# A nanobody against a bL12 C-terminal domain-containing protein

The starting design was a nanobody (VHH) modelled against a large ribosomal subunit protein bL12 C-terminal domain-containing protein from Streptomycetaceae.

Target sequence: MPEQFLLICDEIPQDIVLLDVGPRPLEVAKALRALVGVGLWRAKQIVTQMPPVRLAEGVGDDVTATWVGPLCDAGAVIELRTRWRYRPGQGPLPVG

Starting design: QVQLVQSGGGLVQAGGSLRLSCAASVRISSLGNMGWYRQAPGKQRELVADIGLSGYTAYADSGKGRFTISRDNAKNTVYLQMNRLKPEDTAVYYCHAYAYSRRFRRAWGQGTQVTVSS

Folding the sequences together gives this model.
Amino acid sequence: MPEQFLLICDEIPQDIVLLDVGPRPLEVAKALRALVGVGLWRAKQIVTQMPPVRLAEGVGDDVTATWVGPLCDAGAVIELRTRWRYRPGQGPLPVG
Amino acid sequence: QVQLVQSGGGLVQAGGSLRLSCAASVRISSLGNMGWYRQAPGKQRELVADIGLSGYTAYADSGKGRFTISRDNAKNTVYLQMNRLKPEDTAVYYCHAYAYSRRFRRAWGQGTQVTVSS
Repeated sequence: MPEQFLLICDEIPQDIVLLDVGPRPLEVAKALRALVGVGLWRAKQIVTQMPPVRLAEGVGDDVTATWVGPLCDAGAVIELRTRWRYRPGQGPLPVG
Repeated sequence: QVQLVQSGGGLVQAGGSLRLSCAASVRISSLGNMGWYRQAPGKQRELVADIGLSGYTAYADSGKGRFTISRDNAKNTVYLQMNRLKPEDTAVYYCHAYAYSRRFRRAWGQGTQVTVSS
């Protein structure tokens, strides 16, 4: 039996946060263009911003699994931040 | 393959404390977020606490103020300190981690029972 246990899926949304671009900002920008589909100018803006930079907001494991590997391979330091405030059947919590 | 080995559960009276430990088979600096989920009989599994590489933490409301998550990179271990335990904290607690190495994947510990008697 696998050491995993069971479970029903209950995906907790995560923000993907860039903590540090690392030593190869052009490689990070290339990865952002490939993953997010942004143009070169926006990719350059992202990699020149002062960290932390939120790259994605409230995403599931599919997006996280697709993005984190290539960004880390390019030299970026990535942190996932759990978003806890969703309720079933509701969108994001209202801001006013 | 990342393995997470848990320890520290058990039976405790209400008001008591327990510390859960979760040791990883690889350097936790090569993992992403680590943390704890729990599942009580008949309920959905819920996140209890999460900690990132930067030290950013998040807690479910049910344990906020009573539970503290910490991470010791030198020992490859994450801890959950649970104080002022209540019978409603009774559940199987699972350690989890994201592995960033070649592929992003989740890893889960084997589970440990925490039982809080009145």

Residues are numbered sequentially along each chain, without an antibody numbering scheme. All structures and effects on binding are computed estimates, and none was measured.

The nanobody lay across a target strand and the helix beside it. Along the strand, its Asn33, Asp50, Leu53 and Ser54 made hydrogen bonds with target Glu79, Leu80 and Thr82, while its Tyr56 rested on target Arg81. In CDR3, Tyr98 and Tyr100 covered target Leu80, Phe104 lay against the helix, and Arg106 formed a salt bridge with target Asp61. Framework residues Leu47 and Ala60 met target Trp84. Each design was compared with the best so far, called the reference, beginning with this one.

## L53D/Y100E

L53D/Y100E was predicted to be damaging, and no reliable binding mode emerged. Binder Tyr100 had covered target Val68, Ile78 and Leu80, and the backbone of binder Leu53 had bonded to target Glu79. Carboxylates probably suited neither the hydrophobic patch nor the acidic neighbour.

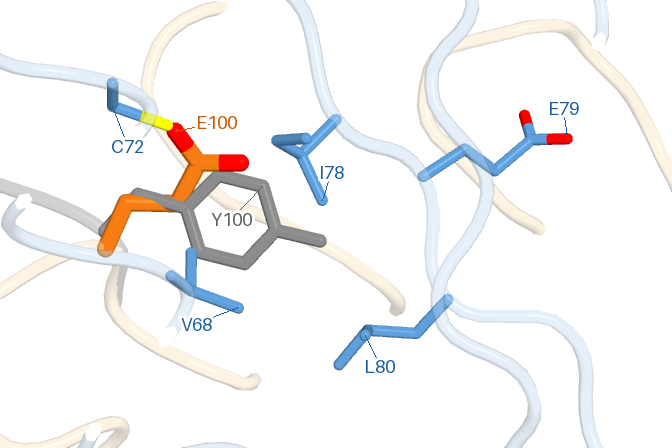
Y100E laid onto the earlier pose near target Val68, Ile78 and Leu80, with the old side chain gray, the new one orange and target residues blue. The close-ups each come from a single predicted structure, whose polar contacts are dashed; the text goes by what most predictions agree on, which may be fewer bonds.

## S54E/Y56R

The S54E/Y56R pair was also predicted to be damaging, leaving the placement uncertain. Binder Ser54 had hydrogen-bonded to target Glu79, and binder Tyr56 had leaned on target Arg81. Each replacement matched its former partner's charge, so repulsion is a plausible explanation.

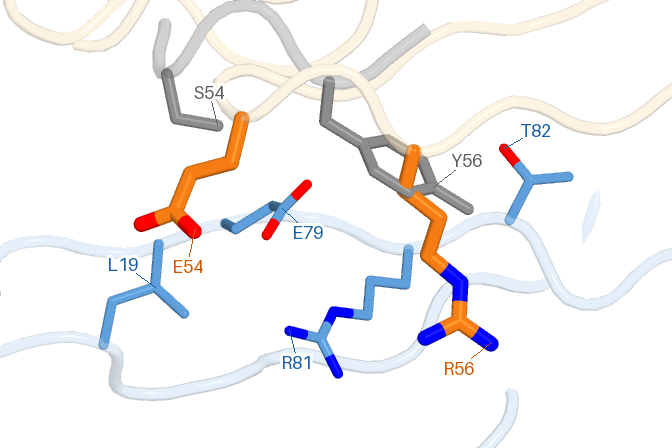
S54E and Y56R with target Leu19, Glu79, Arg81 and Thr82.

## Y59L/Y100L

Y59L/Y100L was predicted to be tolerated, and the reference stayed unchanged. Binder residue 59 only grazed target Trp84 in either form. In a shifted pose, binder Leu100 kept target Val68 and Leu80 but lost Ile78, while binder Tyr98 reached target Asp61. An aliphatic side chain apparently could cover much of this patch.

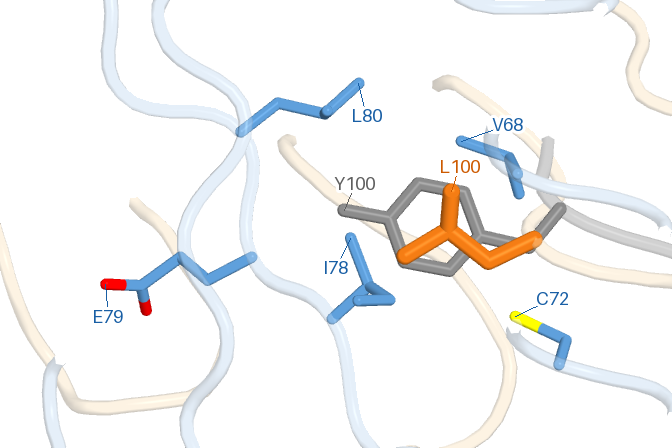
Y100L with target Val68, Ile78 and Leu80.

## N33W/G52N

The prediction for N33W/G52N was damaging, with no dependable pose. Binder Asn33 had bonded to the backbone of target Leu80, and binder Gly52 had just brushed target Glu79. Larger side chains may have crowded the approach to the strand.

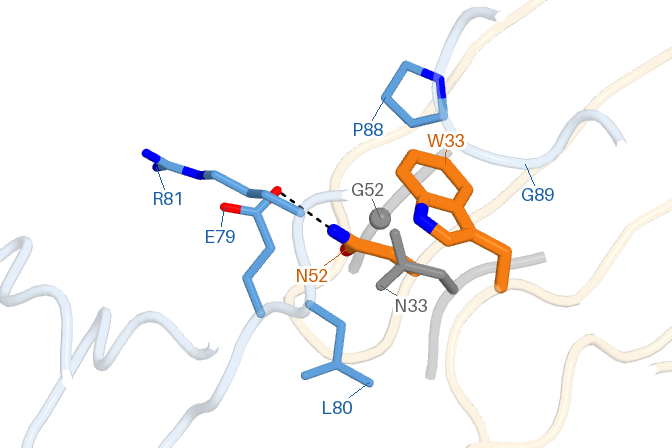
N33W and G52N with target Glu79, Leu80 and Arg81.

## G52R/L53T/Y56N

Together, G52R/L53T/Y56N were predicted to be damaging, and the complex could not be modelled with confidence. These CDR2 positions had faced target Glu79 and Arg81. Arginine may have been too bulky in place of glycine, and asparagine offered less packing surface than tyrosine, but the effects could not be separated.

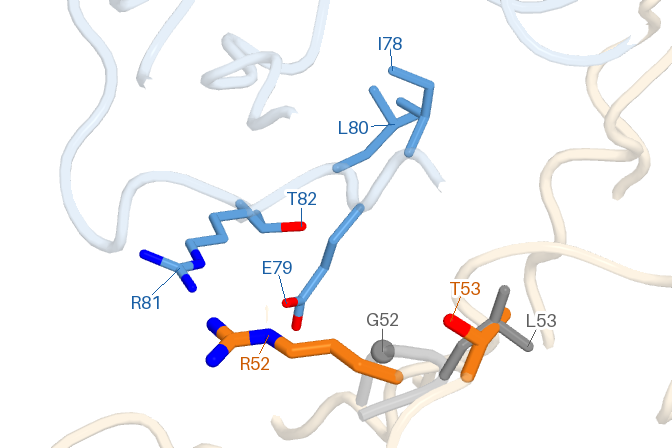
G52R and L53T beside the target strand from Ile78 to Thr82.

## A58S/Y59T

A58S/Y59T was predicted to be strongly advantageous and became the reference. Binder Ala58 had made only glancing contact with target Thr82. After a shift in pose, Ser58 lay against target Trp84 and hydrogen-bonded to it, while binder Thr59 merely skimmed target Gln4 and Trp84. A small hydroxyl suits the polar edge of a tryptophan, making serine the likelier contributor, although it was not tested alone.

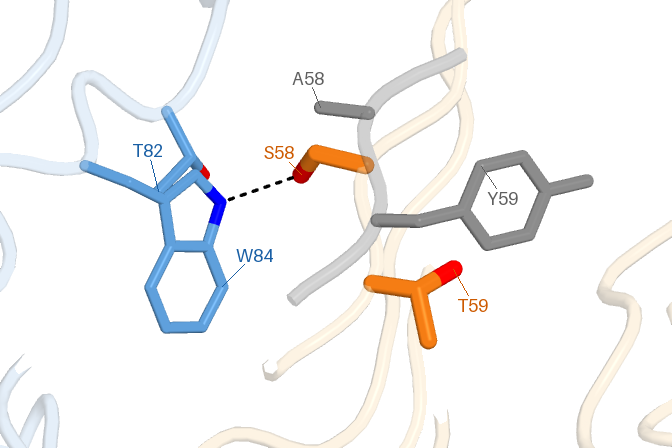
A58S and Y59T with target Thr82 and Trp84.

## G32L/N33S/Y98K

The combination G32L/N33S/Y98K was predicted to be advantageous and was carried forward. Binder Gly32 had lacked a stable contact, whereas Leu32 covered target Val68, Ile78 and Leu80 and made a main-chain hydrogen bond with the last of these. Binder Ser33 gave up the bond that asparagine had made to that residue. Binder Lys98 still touched target Leu80, as tyrosine had, and added a hydrogen bond to target Gln14 and a salt bridge to target Asp61.

As the pose shifted, binder Tyr100 left target Leu80 for Gly69 and Asp73 on the helix, hydrogen-bonding to the aspartate. The gain plausibly came from filling the hydrophobic patch while also satisfying the polar groups around it.

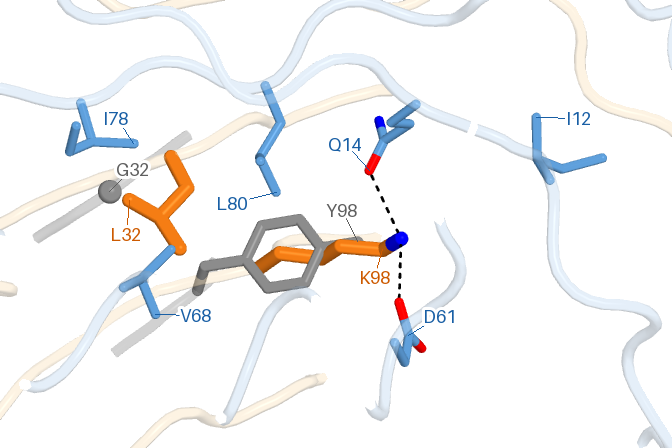
Y98K and G32L with target Gln14, Asp61, Val68, Ile78 and Leu80.

## G52A/F104Y/R106D

G52A/F104Y/R106D was predicted to be severely damaging. Binder Asp106 lost the salt bridge that arginine had made with target Asp61, and binder Tyr104 no longer touched that aspartate. Binder Ala52 now pressed against target Glu79, and the main-chain bond between binder Leu32 and target Leu80 disappeared. Both charge reversal and crowding at the strand could have contributed.

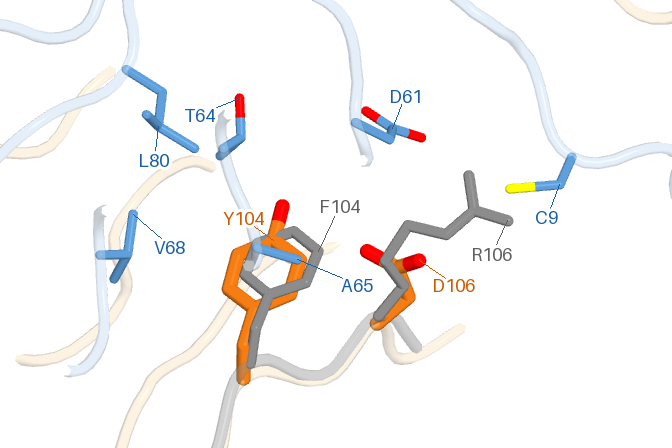
F104Y and R106D with target Asp61, Thr64, Ala65 and Val68.

## S33W/K98F/Y100K

For S33W/K98F/Y100K, the predicted effect was severely damaging, and no credible pose was found. Phenylalanine could not reproduce the polar bonds of binder Lys98 to target Gln14 and Asp61. The design also removed the ring of binder Tyr100 from the target helix and again put tryptophan at binder position 33, where room was probably limited.

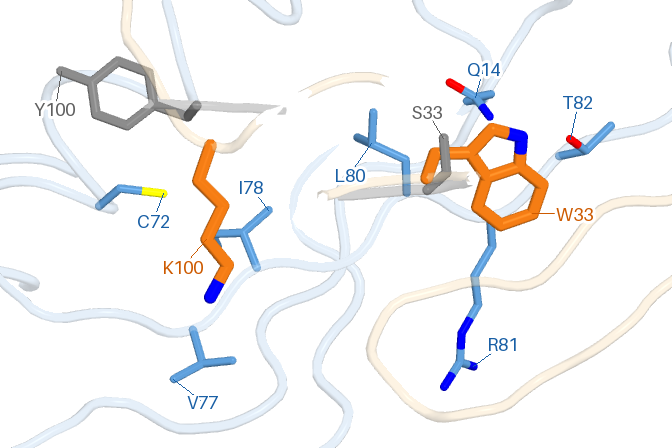
Y100K and S33W laid onto the earlier pose near target Gln14, Cys72, Ile78 and Leu80.

## D50T/S58I

D50T/S58I was predicted to be damaging. Binder Thr50 touched target Thr82 without the hydrogen bond that aspartate had made. Binder Ile58 contacted target Thr82 and Trp84 but had no hydroxyl to offer. Nonpolar contact seemed a poor substitute for polar pairing here.

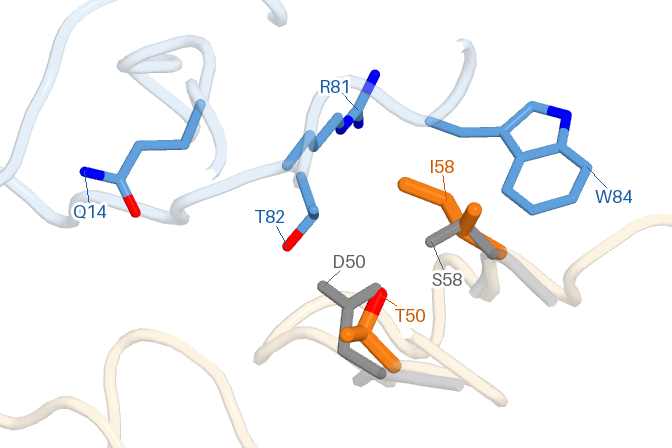
S58I and D50T with target Thr82 and Trp84.

## F104L/R106E

The F104L/R106E substitutions were predicted to be damaging. Binder Leu104 retained target Thr64 and Ala65 but lost Asp61 and Val68, which phenylalanine had reached. Binder Glu106 placed a negative charge near target Asp61, probably turning a salt bridge into repulsion.

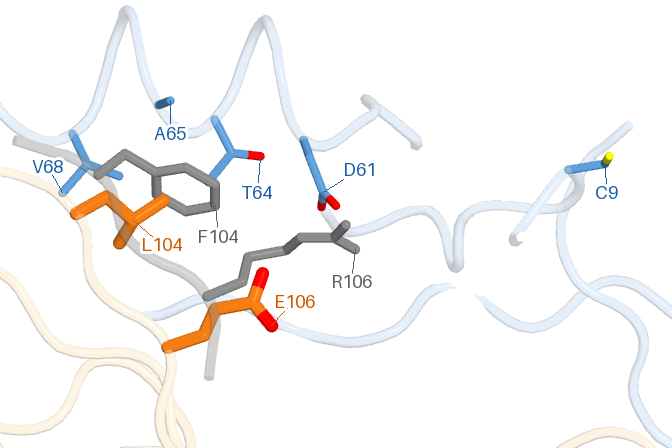
F104L and R106E with target Asp61, Thr64, Ala65 and Val68.

## S54K/R102G

S54K/R102G was predicted to be advantageous, giving a new reference. Binder Lys54 lost the hydrogen bonds of serine to target Glu79 and only brushed that residue and Leu19. Binder residue 102 had no persistent contact before or after. Elsewhere, binder Ser33 settled against target Leu80, and binder Tyr56 bonded to the backbone of target Thr82. These indirect changes may have helped, but the substituted residues' own contacts did not explain the gain.

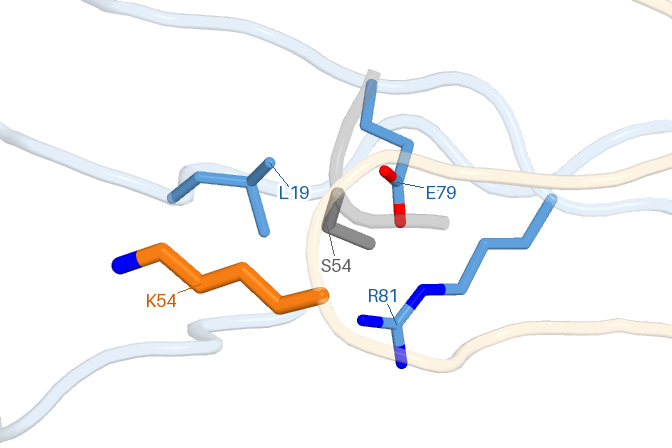
S54K with target Leu19, Glu79 and Arg81.

## L53N/K98D

L53N/K98D was predicted to be highly damaging. Binder Asn53 kept the backbone bond to target Glu79 but lost leucine's contact with target Leu19. Binder Asp98 still bonded to target Gln14, yet the salt bridge to target Asp61 was gone. The pose moved, breaking the hydrogen bonds of binder Tyr56 and Ser58. The Gln14 bond was apparently too little to offset these losses.

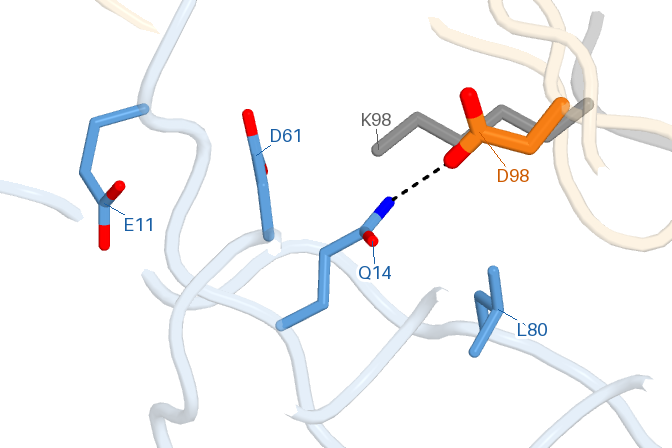
K98D with target Glu11, Gln14, Asp61 and Leu80.

## Y56D/F104Y

Predictions marked Y56D/F104Y as damaging, although new polar contacts formed. Binder Asp56 made a salt bridge with target Arg81, replacing tyrosine's packing and its bond to the backbone of target Thr82. Binder Tyr104 hydrogen-bonded to target Gln14 and Asp61, but in the shifted pose binder Lys98 lost its salt bridge to that aspartate. The new interactions may have been worth less than those they displaced.

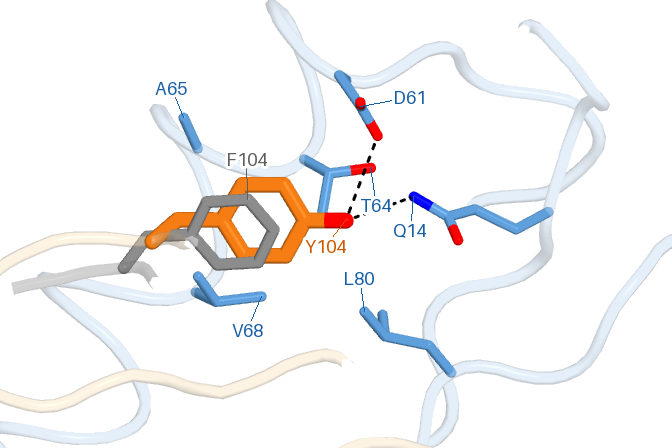
F104Y with target Gln14, Asp61, Thr64, Ala65, Val68 and Leu80.

## L31E/L53K/K98D

L31E/L53K/K98D was predicted to be severely damaging and yielded no trustworthy pose. Charges replaced binder Leu31, which had grazed target Ile78, and binder Leu53, which had rested on target Leu19. Aspartate again replaced the binder lysine paired with target Asp61, making charge mismatch a likely contributor.

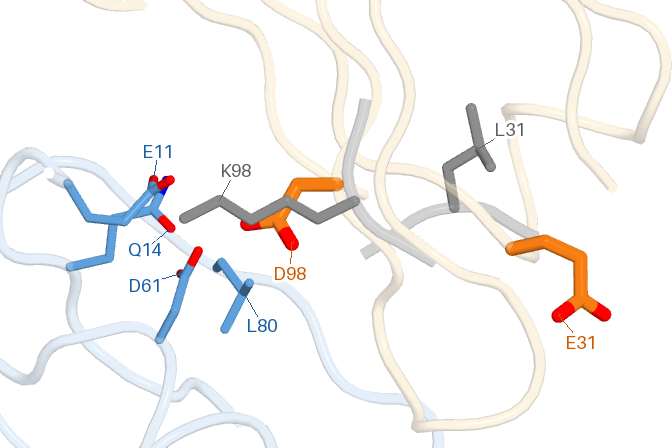
K98D and L31E laid onto the earlier pose, with target Glu11, Gln14, Asp61 and Leu80.

## L32Q/S33L

The predicted effect of L32Q/S33L was strongly damaging. Binder Gln32 kept target Val68 and Leu80 but lost Ile78 and the main-chain hydrogen bond, while binder Leu33 made only marginal contacts. As the pose changed, binder Leu53 left target Leu19 and binder Tyr56 lost its bond to target Thr82. A polar amide on the hydrophobic patch, next to a bulkier neighbour, probably unseated CDR1.

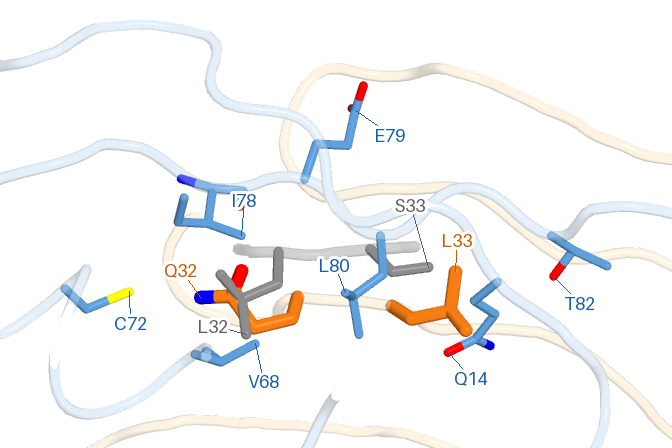
L32Q and S33L with target Val68, Ile78, Leu80 and Thr82.

## What the predictions favor

The best design carried G32L/N33S/S54K/A58S/Y59T/Y98K/R102G. It was predicted to be strongly advantageous relative to the start, and its interface was modelled with confidence.

Final design: QVQLVQSGGGLVQAGGSLRLSCAASVRISSLLSMGWYRQAPGKQRELVADIGLKGYTSTADSGKGRFTISRDNAKNTVYLQMNRLKPEDTAVYYCHAKAYSGRFRRAWGQGTQVTVSS

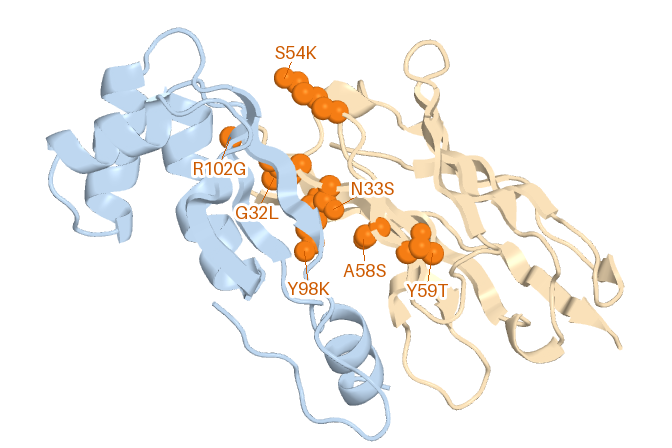
The final complex, with the target pale blue, the binder pale orange and side chains that differ from the start as orange spheres.

Substitutions always came in groups, so preferences at single positions remain inferences. The predictions favor a hydrophobic residue such as binder Leu32 over target Val68, Ile78 and Leu80, with its backbone paired to the strand and small neighbours at binder positions 33 and 52. Along that strand they favor binder Leu53 against target Leu19, binder Tyr56 over target Arg81, and the hydrogen-bonding binder residues Asp50 and Ser58 at target Thr82 and Trp84. Framework Leu47 and Ala60 add nonpolar cover for that tryptophan.

On the helix, the predictions favor positive charge from binder Lys98 and Arg106 around target Asp61, flanked by the rings of binder Phe104 and Tyr100, although leucine at 100 was tolerated in an earlier pose. They disfavor acidic residues facing target Asp61 or Glu79, bulk at binder positions 33 and 52, polar replacements on the hydrophobic patch, and trading the hydrogen bonds at target Thr82 and Trp84 for packing alone.